# Substitutions in a minibinder against a DUF1203 domain-containing protein

The binder covers a surface of this DUF1203 domain-containing protein that runs from a short acidic helix, across strands with exposed hydrophobic side chains, to loops rich in charged and polar groups. The binder itself is a largely helical chain of 66 residues.

Target sequence: MTSFRLSGLDPAPFAPLFALSDDALAQQHILRMRADSHPGYPCRVSLEDAFEGDVLLLLPFEHLPEASPYRSSGPIFVRQDAPRRVLAPGEVPPYVTRRTISLRVYDDAHQMIAADVVDGPSVGDALRHAFVDPHAAYIHLHNAKRGCFSCRADRIA

Starting binder sequence: GDDDDDDDLTEEEREEVEEALEDIAEHLDDEMIRQIRSQVRRMLAHPELLSPEQRAWLRRMLAALQ

Predicted structure:
Amino acid sequence: MTSFRLSGLDPAPFAPLFALSDDALAQQHILRMRADSHPGYPCRVSLEDAFEGDVLLLLPFEHLPEASPYRSSGPIFVRQDAPRRVLAPGEVPPYVTRRTISLRVYDDAHQMIAADVVDGPSVGDALRHAFVDPHAAYIHLHNAKRGCFSCRADRIA
Amino acid sequence: GDDDDDDDLTEEEREEVEEALEDIAEHLDDEMIRQIRSQVRRMLAHPELLSPEQRAWLRRMLAALQ
């Protein structure tokens, strides 16, 4: 039975950024902020919207760095001290289900071979369907309206 | 002064800032943009707590996220 796993980003590249001054962050086009509400500040490391009082960075991130026509980057939120989230097989968290999701299916050559826009609660079924294709190597989830990167899905047995 | 800002950037630096701001405006949804605007307005309400570089960055961001 085909299933999937959603994973947050590795926090290691982001950890040193939190130690920078606000001036150094501004020079890199990064903004430090504190969440003033929940939800609304989705952390790409923990796959959880930050809670009021949490410190975050808004920063540019190259979510698809590979040499392909789909090489791309965009802004993400990352919460300070966020633990990396690796979800259980088939689990889809509120971070995803509360949003409309653009699914982008890539093959081993990093070419986009399929795409769809689905309501968050339907993401699990859509991922299982997409991973039936043996050429689907990984799937990126983006927030559908403006398209910022959300997280990565991988097939699991 | 507290308002020394935009004229200190080279043309290349202005282009980099404009690209970063356009990227934010184009890729975040309206809810996230509203929240960023709110945070930036709060920071700018106390400009004496900000460096000139922070003030310049935040003012450009606020203008771009209108």
């Amino acid at each position: 039975m085909t299933s999937f796993r959603l994973s947050g980003l590795d926090p290691a590249p982001f950890a040193p950024l939190f130690a920078l001054s606000d001036d150094a962050l501004a020079q890199q086009h990064i903004l430090r902020m504190r969440a003033d509400s929940h939800p609304g500040y989705p952390c790409r490391v923990s796959l959880e919207d930050a809670f009021e009082g949490d410190v975050l960075l808004l920063l540019p991130f190259e979510h698809l760095p590979e040499a392909s026509p789909y090489r791309s980057s965009g802004p993400i939120f990352v919460r300070q001290d966020a633990p990396r989230r690796v979800l259980a097989p088939g689990e889809v968290p509120p971070y995803v289900t509360r949003r409309t999701i653009s699914l982008r299916v890539y093959d081993d050559a990093h070419q986009m071979i399929a795409a769809d826009v689905v309501d968050g609660p339907s993401v699990g079924d859509a991922l299982r369907h997409a991973f039936v294709d043996p050429h689907a190597a990984y799937i990126h989830l983006h927030n559908a309206k403006r398209g910022c990167f959300s997280c990565r899905a991988d097939r699991i047995a | 002064g507290d308002d020394d800002d935009d004229d200190d950037l080279t043309e290349e630096e202005r282009e980099e800032v404009e690209e970063a701001l356009e990227d934010i405006a184009e890729h975040l949804d309206d809810e996230m943009i509203r929240q960023i605007r709110s945070q930036v307005r709060r920071m700018l309400a106390h400009p004496e707590l900000l460096s000139p570089e922070q003030r310049a960055w935040l003012r450009r961001m606020l203008a771009a996220l209108q």

All structures and binding changes here are computational predictions, not observations. Each variant is built on the running best and compared with it. Substitutions are always in the binder.

## Glutamate in place of Gln35, glutamine in place of Arg42

Q: Binder Gln35 hydrogen-bonds to target Ser37 and rests against Gly40 and Tyr41, while binder Arg42 forms a salt bridge with target Asp36. Could these substitutions cost the binder some grip?

A: Yes, the predicted grip loosens, and the model cannot place the binder with confidence. Adding a negative charge and removing a positive one probably both sit badly near target Asp36.

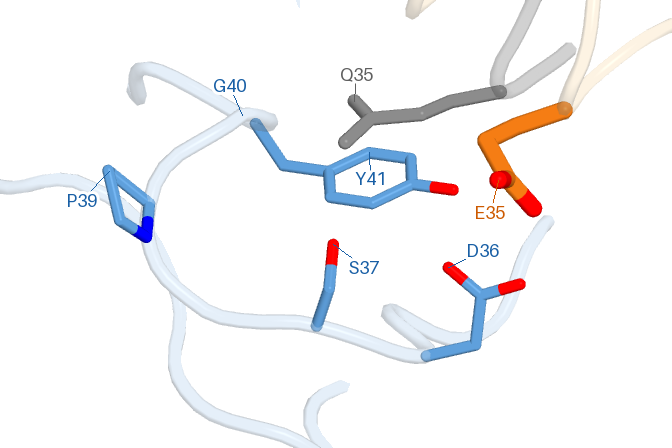
Glutamate in place of Gln35 near target Asp36, Ser37 and Tyr41, with the old side chain gray, the new one orange and target residues blue. Only one of the repeated predictions is pictured each time, with dashes for its possible hydrogen bonds; the text counts only contacts that most of the models share.

## Aspartate in place of Ser38, histidine in place of Gln39, isoleucine in place of Met61

Q: Binder Ser38 has no lasting contact, and Met61 lies against target Leu31. Binder Gln39 touches target Met33 and hydrogen-bonds to Tyr41 and the Arg34 backbone. Should we prioritize making this variant?

A: No, predicted binding falls. No reliable pose emerges. Disturbed hydrogen bonds or another acid near target Asp36 could be responsible, but the three effects cannot be separated.

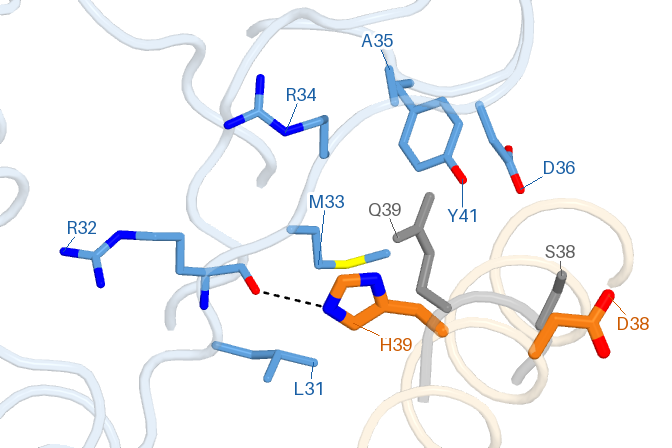
Histidine in place of Gln39 and aspartate in place of Ser38, near target Met33, Arg34, Asp36 and Tyr41.

## Methionine in place of Ile24, histidine in place of Leu50

Q: Binder Ile24, in the second helix, leans on target Leu58, while binder Leu50, in a loop, has no persistent contact. What does this pair do to predicted binding?

A: It strengthens predicted binding, and both substitutions are carried forward. Met24 still meets target Leu58 and His50 stays clear of the target. Some packing elsewhere disappears, so the contacts do not explain the gain.

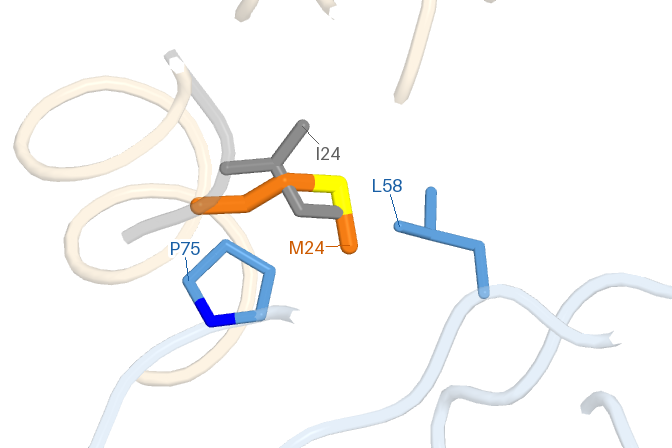
Methionine in place of Ile24, near target Leu58 and Pro75.

## Leucine in place of Trp57

Q: Trp57, in the binder's last helix, sits against target Ala26 and His29. Is this variant expected to bind less well than the running best?

A: Yes, much weaker binding is predicted, and the binder's placement becomes uncertain. Leucine is hydrophobic too, but probably cannot cover the surface that the broad indole ring does.

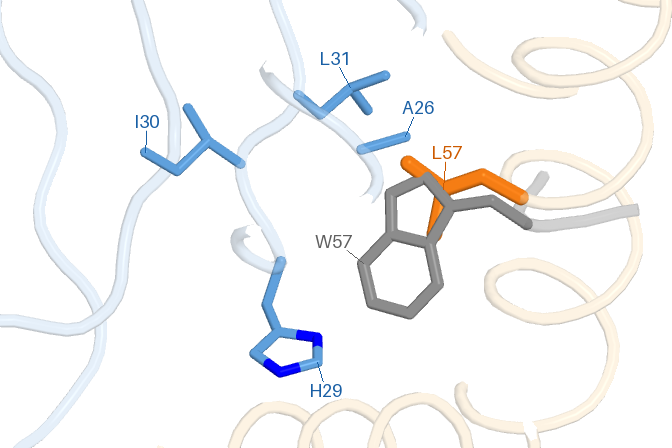
Leucine in place of Trp57, near target Ala26, His29 and Leu31.

## Alanine in place of Asp29

Q: Asp29, in the loop before the binder's third helix, hydrogen-bonds to target Asn143. Is this variant a gain or a loss, in your view?

A: Seemingly a large loss in predicted binding, with no dependable pose. Alanine's side chain cannot form that bond, and the aspartate may also help shape the turn into the helix.

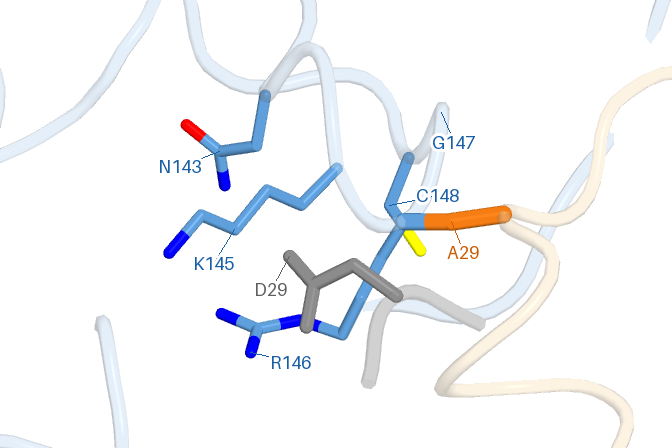
Alanine in place of Asp29, near target Asn143, Arg146 and Cys148.

## Leucine in place of Val17

Q: Val17, in the binder's second helix, nestles against target His29. Could leucine cost the binder some grip?

A: Yes, the modelled grip loosens. Leu17 only grazes target His29, and the backbone hydrogen bond between binder His27 and target Cys148 disappears. Leucine's shape may nudge the helix out of position.

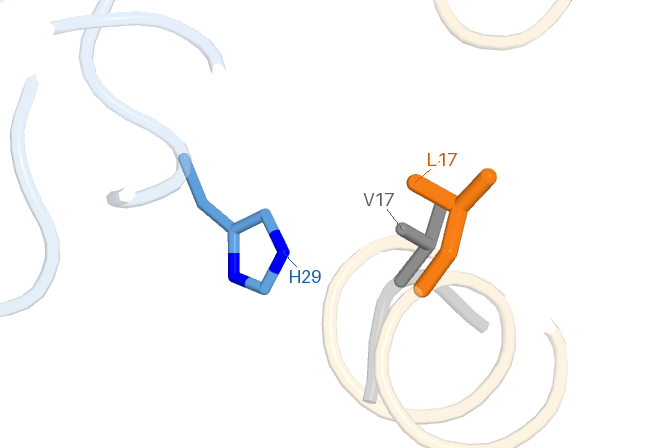
Leucine in place of Val17, beside target His29.

## Leucine in place of Met43

Q: Met43, in the binder's third helix, lies across target Leu31 and Met33. Does this variant deserve priority?

A: No, computed binding falls. Leu43 merely brushes target Leu31 and Arg32. The shorter, branched side chain probably cannot reach along the strand as methionine does.

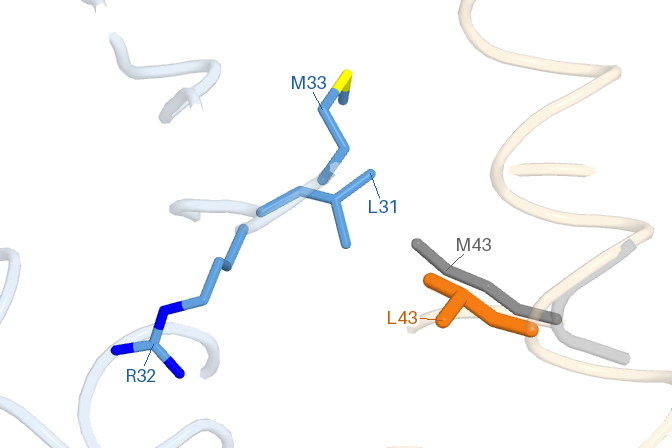
Leucine in place of Met43, near target Leu31, Arg32 and Met33.

## Arginine in place of Ile33, valine in place of Glu53, glutamate in place of Gln54

Q: Binder Ile33 touches target Arg146, and binder Gln54 touches target Asp22. Binder Glu53 hydrogen-bonds to target Gln27 but presses against the like-charged Asp23. What do these substitutions do to modelled binding?

A: They strengthen predicted binding, and all three join the running best. Val53 lightly touches target Asp23 and Ala26, and binder Gln35 regains its bond to target Ser37. Removing the acid at 53 may relieve repulsion. Yet Arg33 now sits near target Arg146, and Glu54 near target Asp22 and Asp23, so charge alone does not explain the gain.

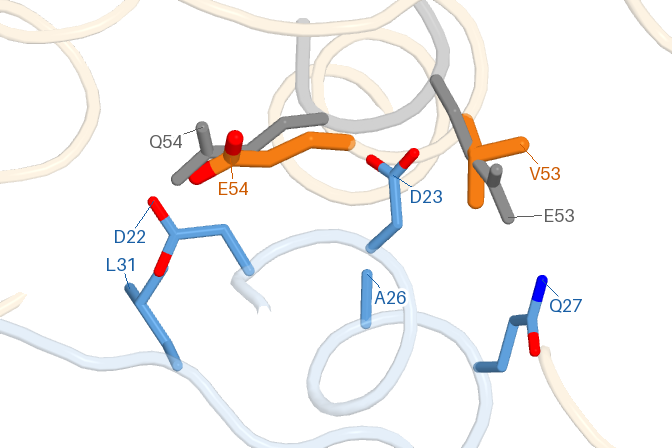
Glutamate in place of Gln54 and valine in place of Glu53, near target Asp22, Asp23, Ala26 and Gln27.

## Tyrosine in place of His27, glycine in place of Asp29, threonine in place of Glu31

Q: Binder His27 touches target Pro75 and bonds backbone to backbone with Cys148. Binder Asp29 hydrogen-bonds to target Asn143. Binder Glu31 meets target Gly40 and pairs with Arg99, though near the acidic Asp49. Is weaker binding predicted here?

A: Yes, far weaker binding is expected, and the model settles on no trustworthy pose. Since alanine at 29 is very costly by itself, losing Asp29 may suffice, though the other substitutions could contribute.

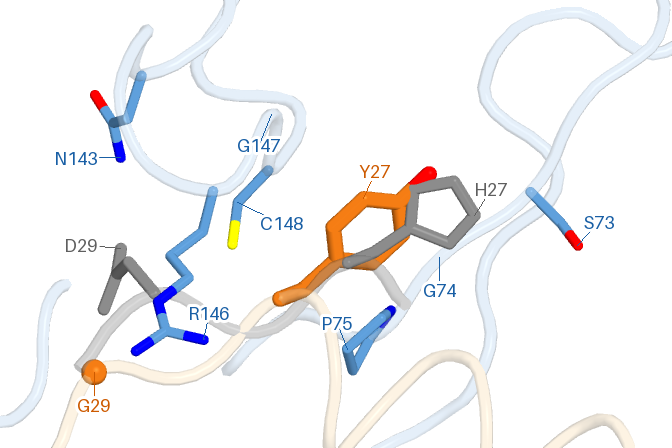
Tyrosine in place of His27 and glycine in place of Asp29, near target Pro75, Asn143 and Cys148.

## Methionine in place of Val17, arginine in place of Ser38

Q: Binder Val17 rests on target His29, and binder Ser38 scarcely reaches target Asp36. Would you call this variant a gain or a loss?

A: Seemingly a gain in predicted binding, and both substitutions are kept. Arg38 forms a salt bridge with target Asp36 and a hydrogen bond to Tyr41. Met17 only skims target Ala26 and His29, while binder Met24 recovers contact with target Leu58. The new charge pair is the likelier cause, though neither substitution is tested alone.

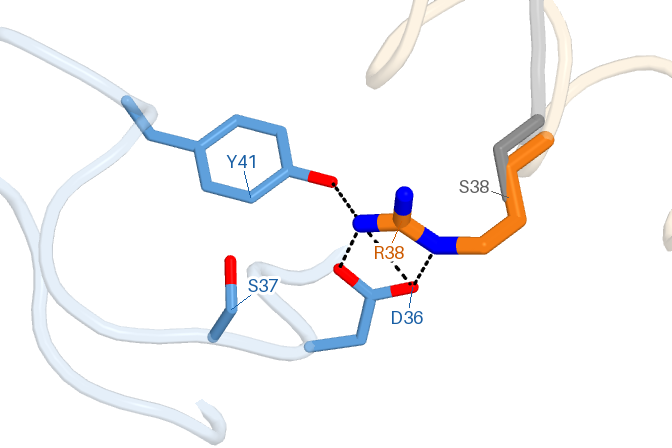
Arginine in place of Ser38, near target Asp36, Ser37 and Tyr41.

## Isoleucine in place of Ala25, leucine in place of Glu26, tyrosine in place of Met43

Q: Binder Ala25 and Glu26 both graze target Arg146, while binder Met43 spans target Leu31 and Met33. Could this trio cost the binder some grip?

A: Yes, the predicted grip loosens. Ile25 has no lasting contact, and Leu26 still just grazes target Arg146. Tyr43 keeps target Leu31 and bonds to the Arg32 backbone but gives up Met33, and binder Met61 loses target Leu31. As with leucine at 43, poorer coverage of this strand may be to blame.

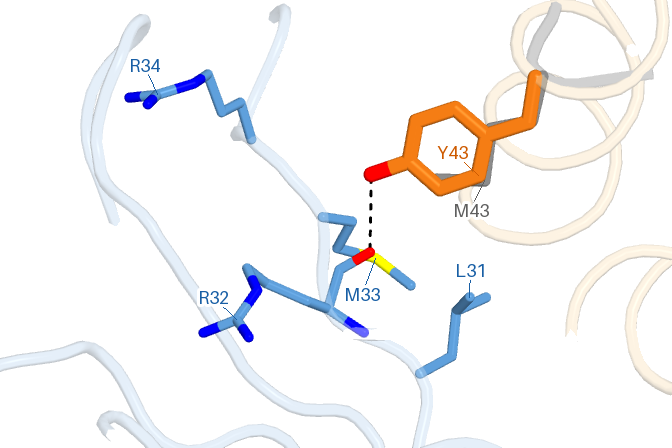
Tyrosine in place of Met43, near target Leu31, Arg32 and Met33.

## Isoleucine in place of Glu31, arginine in place of Gln39

Q: Binder Glu31 touches target Gly40 and pairs with Arg99. Binder Gln39 lies on target Met33 and hydrogen-bonds to Tyr41 and the Arg34 backbone. Should we prioritize this variant?

A: No, predicted binding falls sharply. Ile31 makes no regular contact, and Arg39 keeps target Met33 but neither hydrogen bond. The binder also loses its backbone bond to target Cys148, and its Ile36 slips from target Phe77 toward Met33. Removing polar anchors at two sites probably unseats the helix.

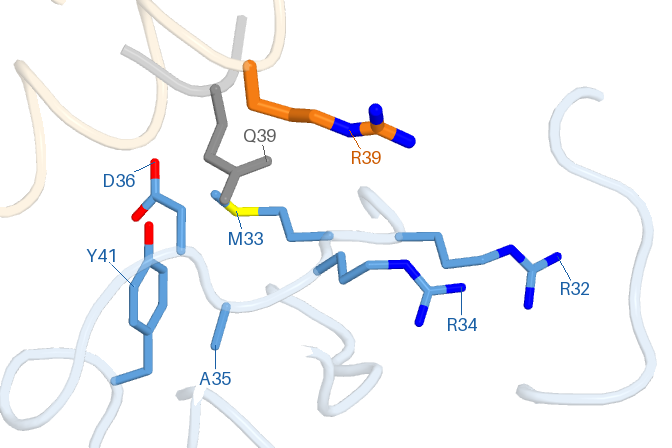
Arginine in place of Gln39, near target Met33, Arg34 and Tyr41.

## Glutamine in place of Glu26, glutamine in place of Ile36

Q: Binder Glu26 lightly touches target Arg146, and binder Ile36 sits against target Leu58 and Phe77. What does this pair do to computed binding?

A: It greatly weakens predicted binding, leaving the pose in doubt. A polar amide on that hydrophobic patch is the likelier cause, although the lost charge at 26 may also matter.

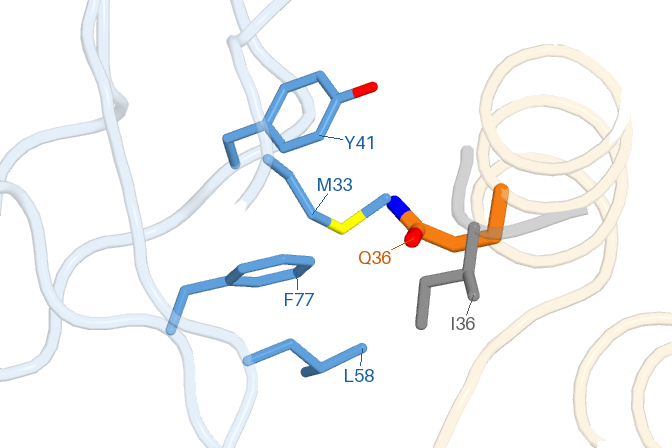
Glutamine in place of Ile36, near target Met33, Leu58 and Phe77.

## Lysine in place of Arg38

Q: Binder Arg38 forms a salt bridge with target Asp36 and a hydrogen bond to Tyr41. Is the lysine variant expected to bind less well?

A: No, comparable binding is predicted, and the running best keeps arginine. Lys38 preserves the salt bridge without the hydrogen bond, and binder Met32 picks up target Ile76. The positive charge appears to be what counts.

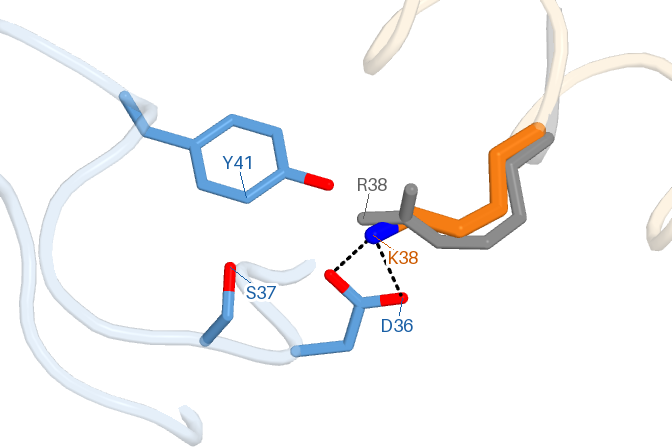
Lysine in place of Arg38, near target Asp36 and Tyr41.

## Methionine in place of Leu28

Q: Leu28, in the loop after the binder's second helix, rests on target Pro75. Is methionine a gain or a loss, in your view?

A: Seemingly a gain in computed binding, and it is carried forward. Met28 reaches both target Leu58 and Pro75. Binder His27 lets go of target Pro75, but binder Met24 adds target Pro60, and binder Met32 adds target Leu58 and Pro75. The flexible side chain probably lets this whole cluster settle more snugly.

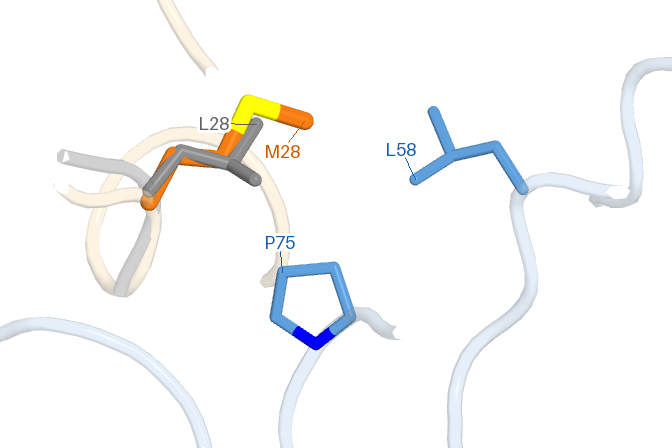
Methionine in place of Leu28, near target Leu58 and Pro75.

## Aspartate in place of Glu31, leucine in place of Ile36

Q: Binder Glu31 reaches target Gly40 and Arg99, while binder Ile36 contacts target Met33, Leu58 and Phe77. Could these conservative substitutions cost the binder some grip?

A: Yes, the modelled grip loosens. Asp31 has no lasting contact and Leu36 retains only target Leu58, though binder Val53 gains target Gln27. Aspartate is probably too short for the salt bridge, and leucine may branch in the wrong place for this patch.

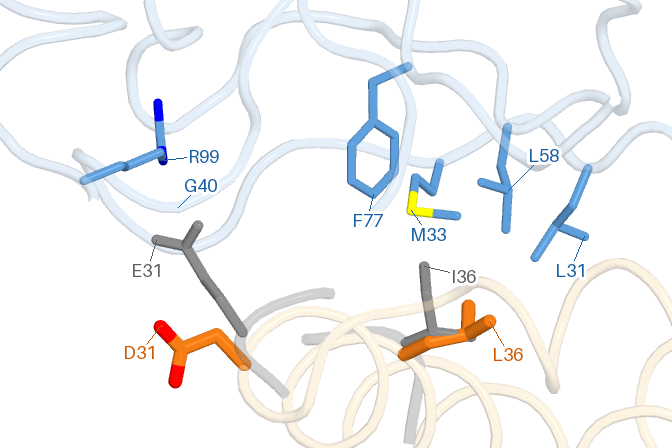
Leucine in place of Ile36 and aspartate in place of Glu31, near target Met33, Leu58, Phe77 and Arg99.

## The overall best design

The best design carries Met17, Met24, Met28, Arg33, Arg38, His50, Val53 and Glu54. It is predicted to bind far better than the starting design, with a confidently modelled interface.

Final binder sequence: GDDDDDDDLTEEEREEMEEALEDMAEHMDDEMRRQIRRQVRRMLAHPELHSPVERAWLRRMLAALQ

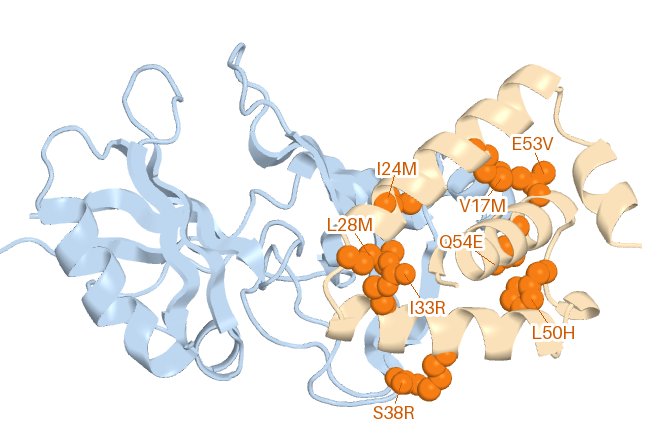
The whole final complex, with the target pale blue, the binder pale orange and side chains that differ from the start as orange spheres.

## What this target wants from a binder

The predictions favor close hydrophobic packing over target Leu58, Pro75 and Phe77, supplied by methionines at binder positions 24, 28 and 32 and isoleucine at 36. Beside this patch, they favor flexible Met43 across target Leu31 and Met33, and the broad ring of Trp57 against target Ala26 and His29.

Around the edge, the favored binder offers Asp29 to target Asn143, a full-length Glu31 to target Arg99, and Gln35 and Gln39 to the stretch from target Arg34 to Tyr41. It faces target Asp36 with Arg42 and either arginine or lysine at 38, and keeps the backbone bond between its His27 and target Cys148.

The predictions discourage leucine at binder positions 17, 43 and 57, and alanine at 29. Less certainly, because these substitutions come only in combinations, they discourage acids near target Asp36, a polar side chain at binder position 36, and replacing binder Glu31 or Gln39. On this surface, reach and shape appear to matter even when a substitution preserves the chemistry.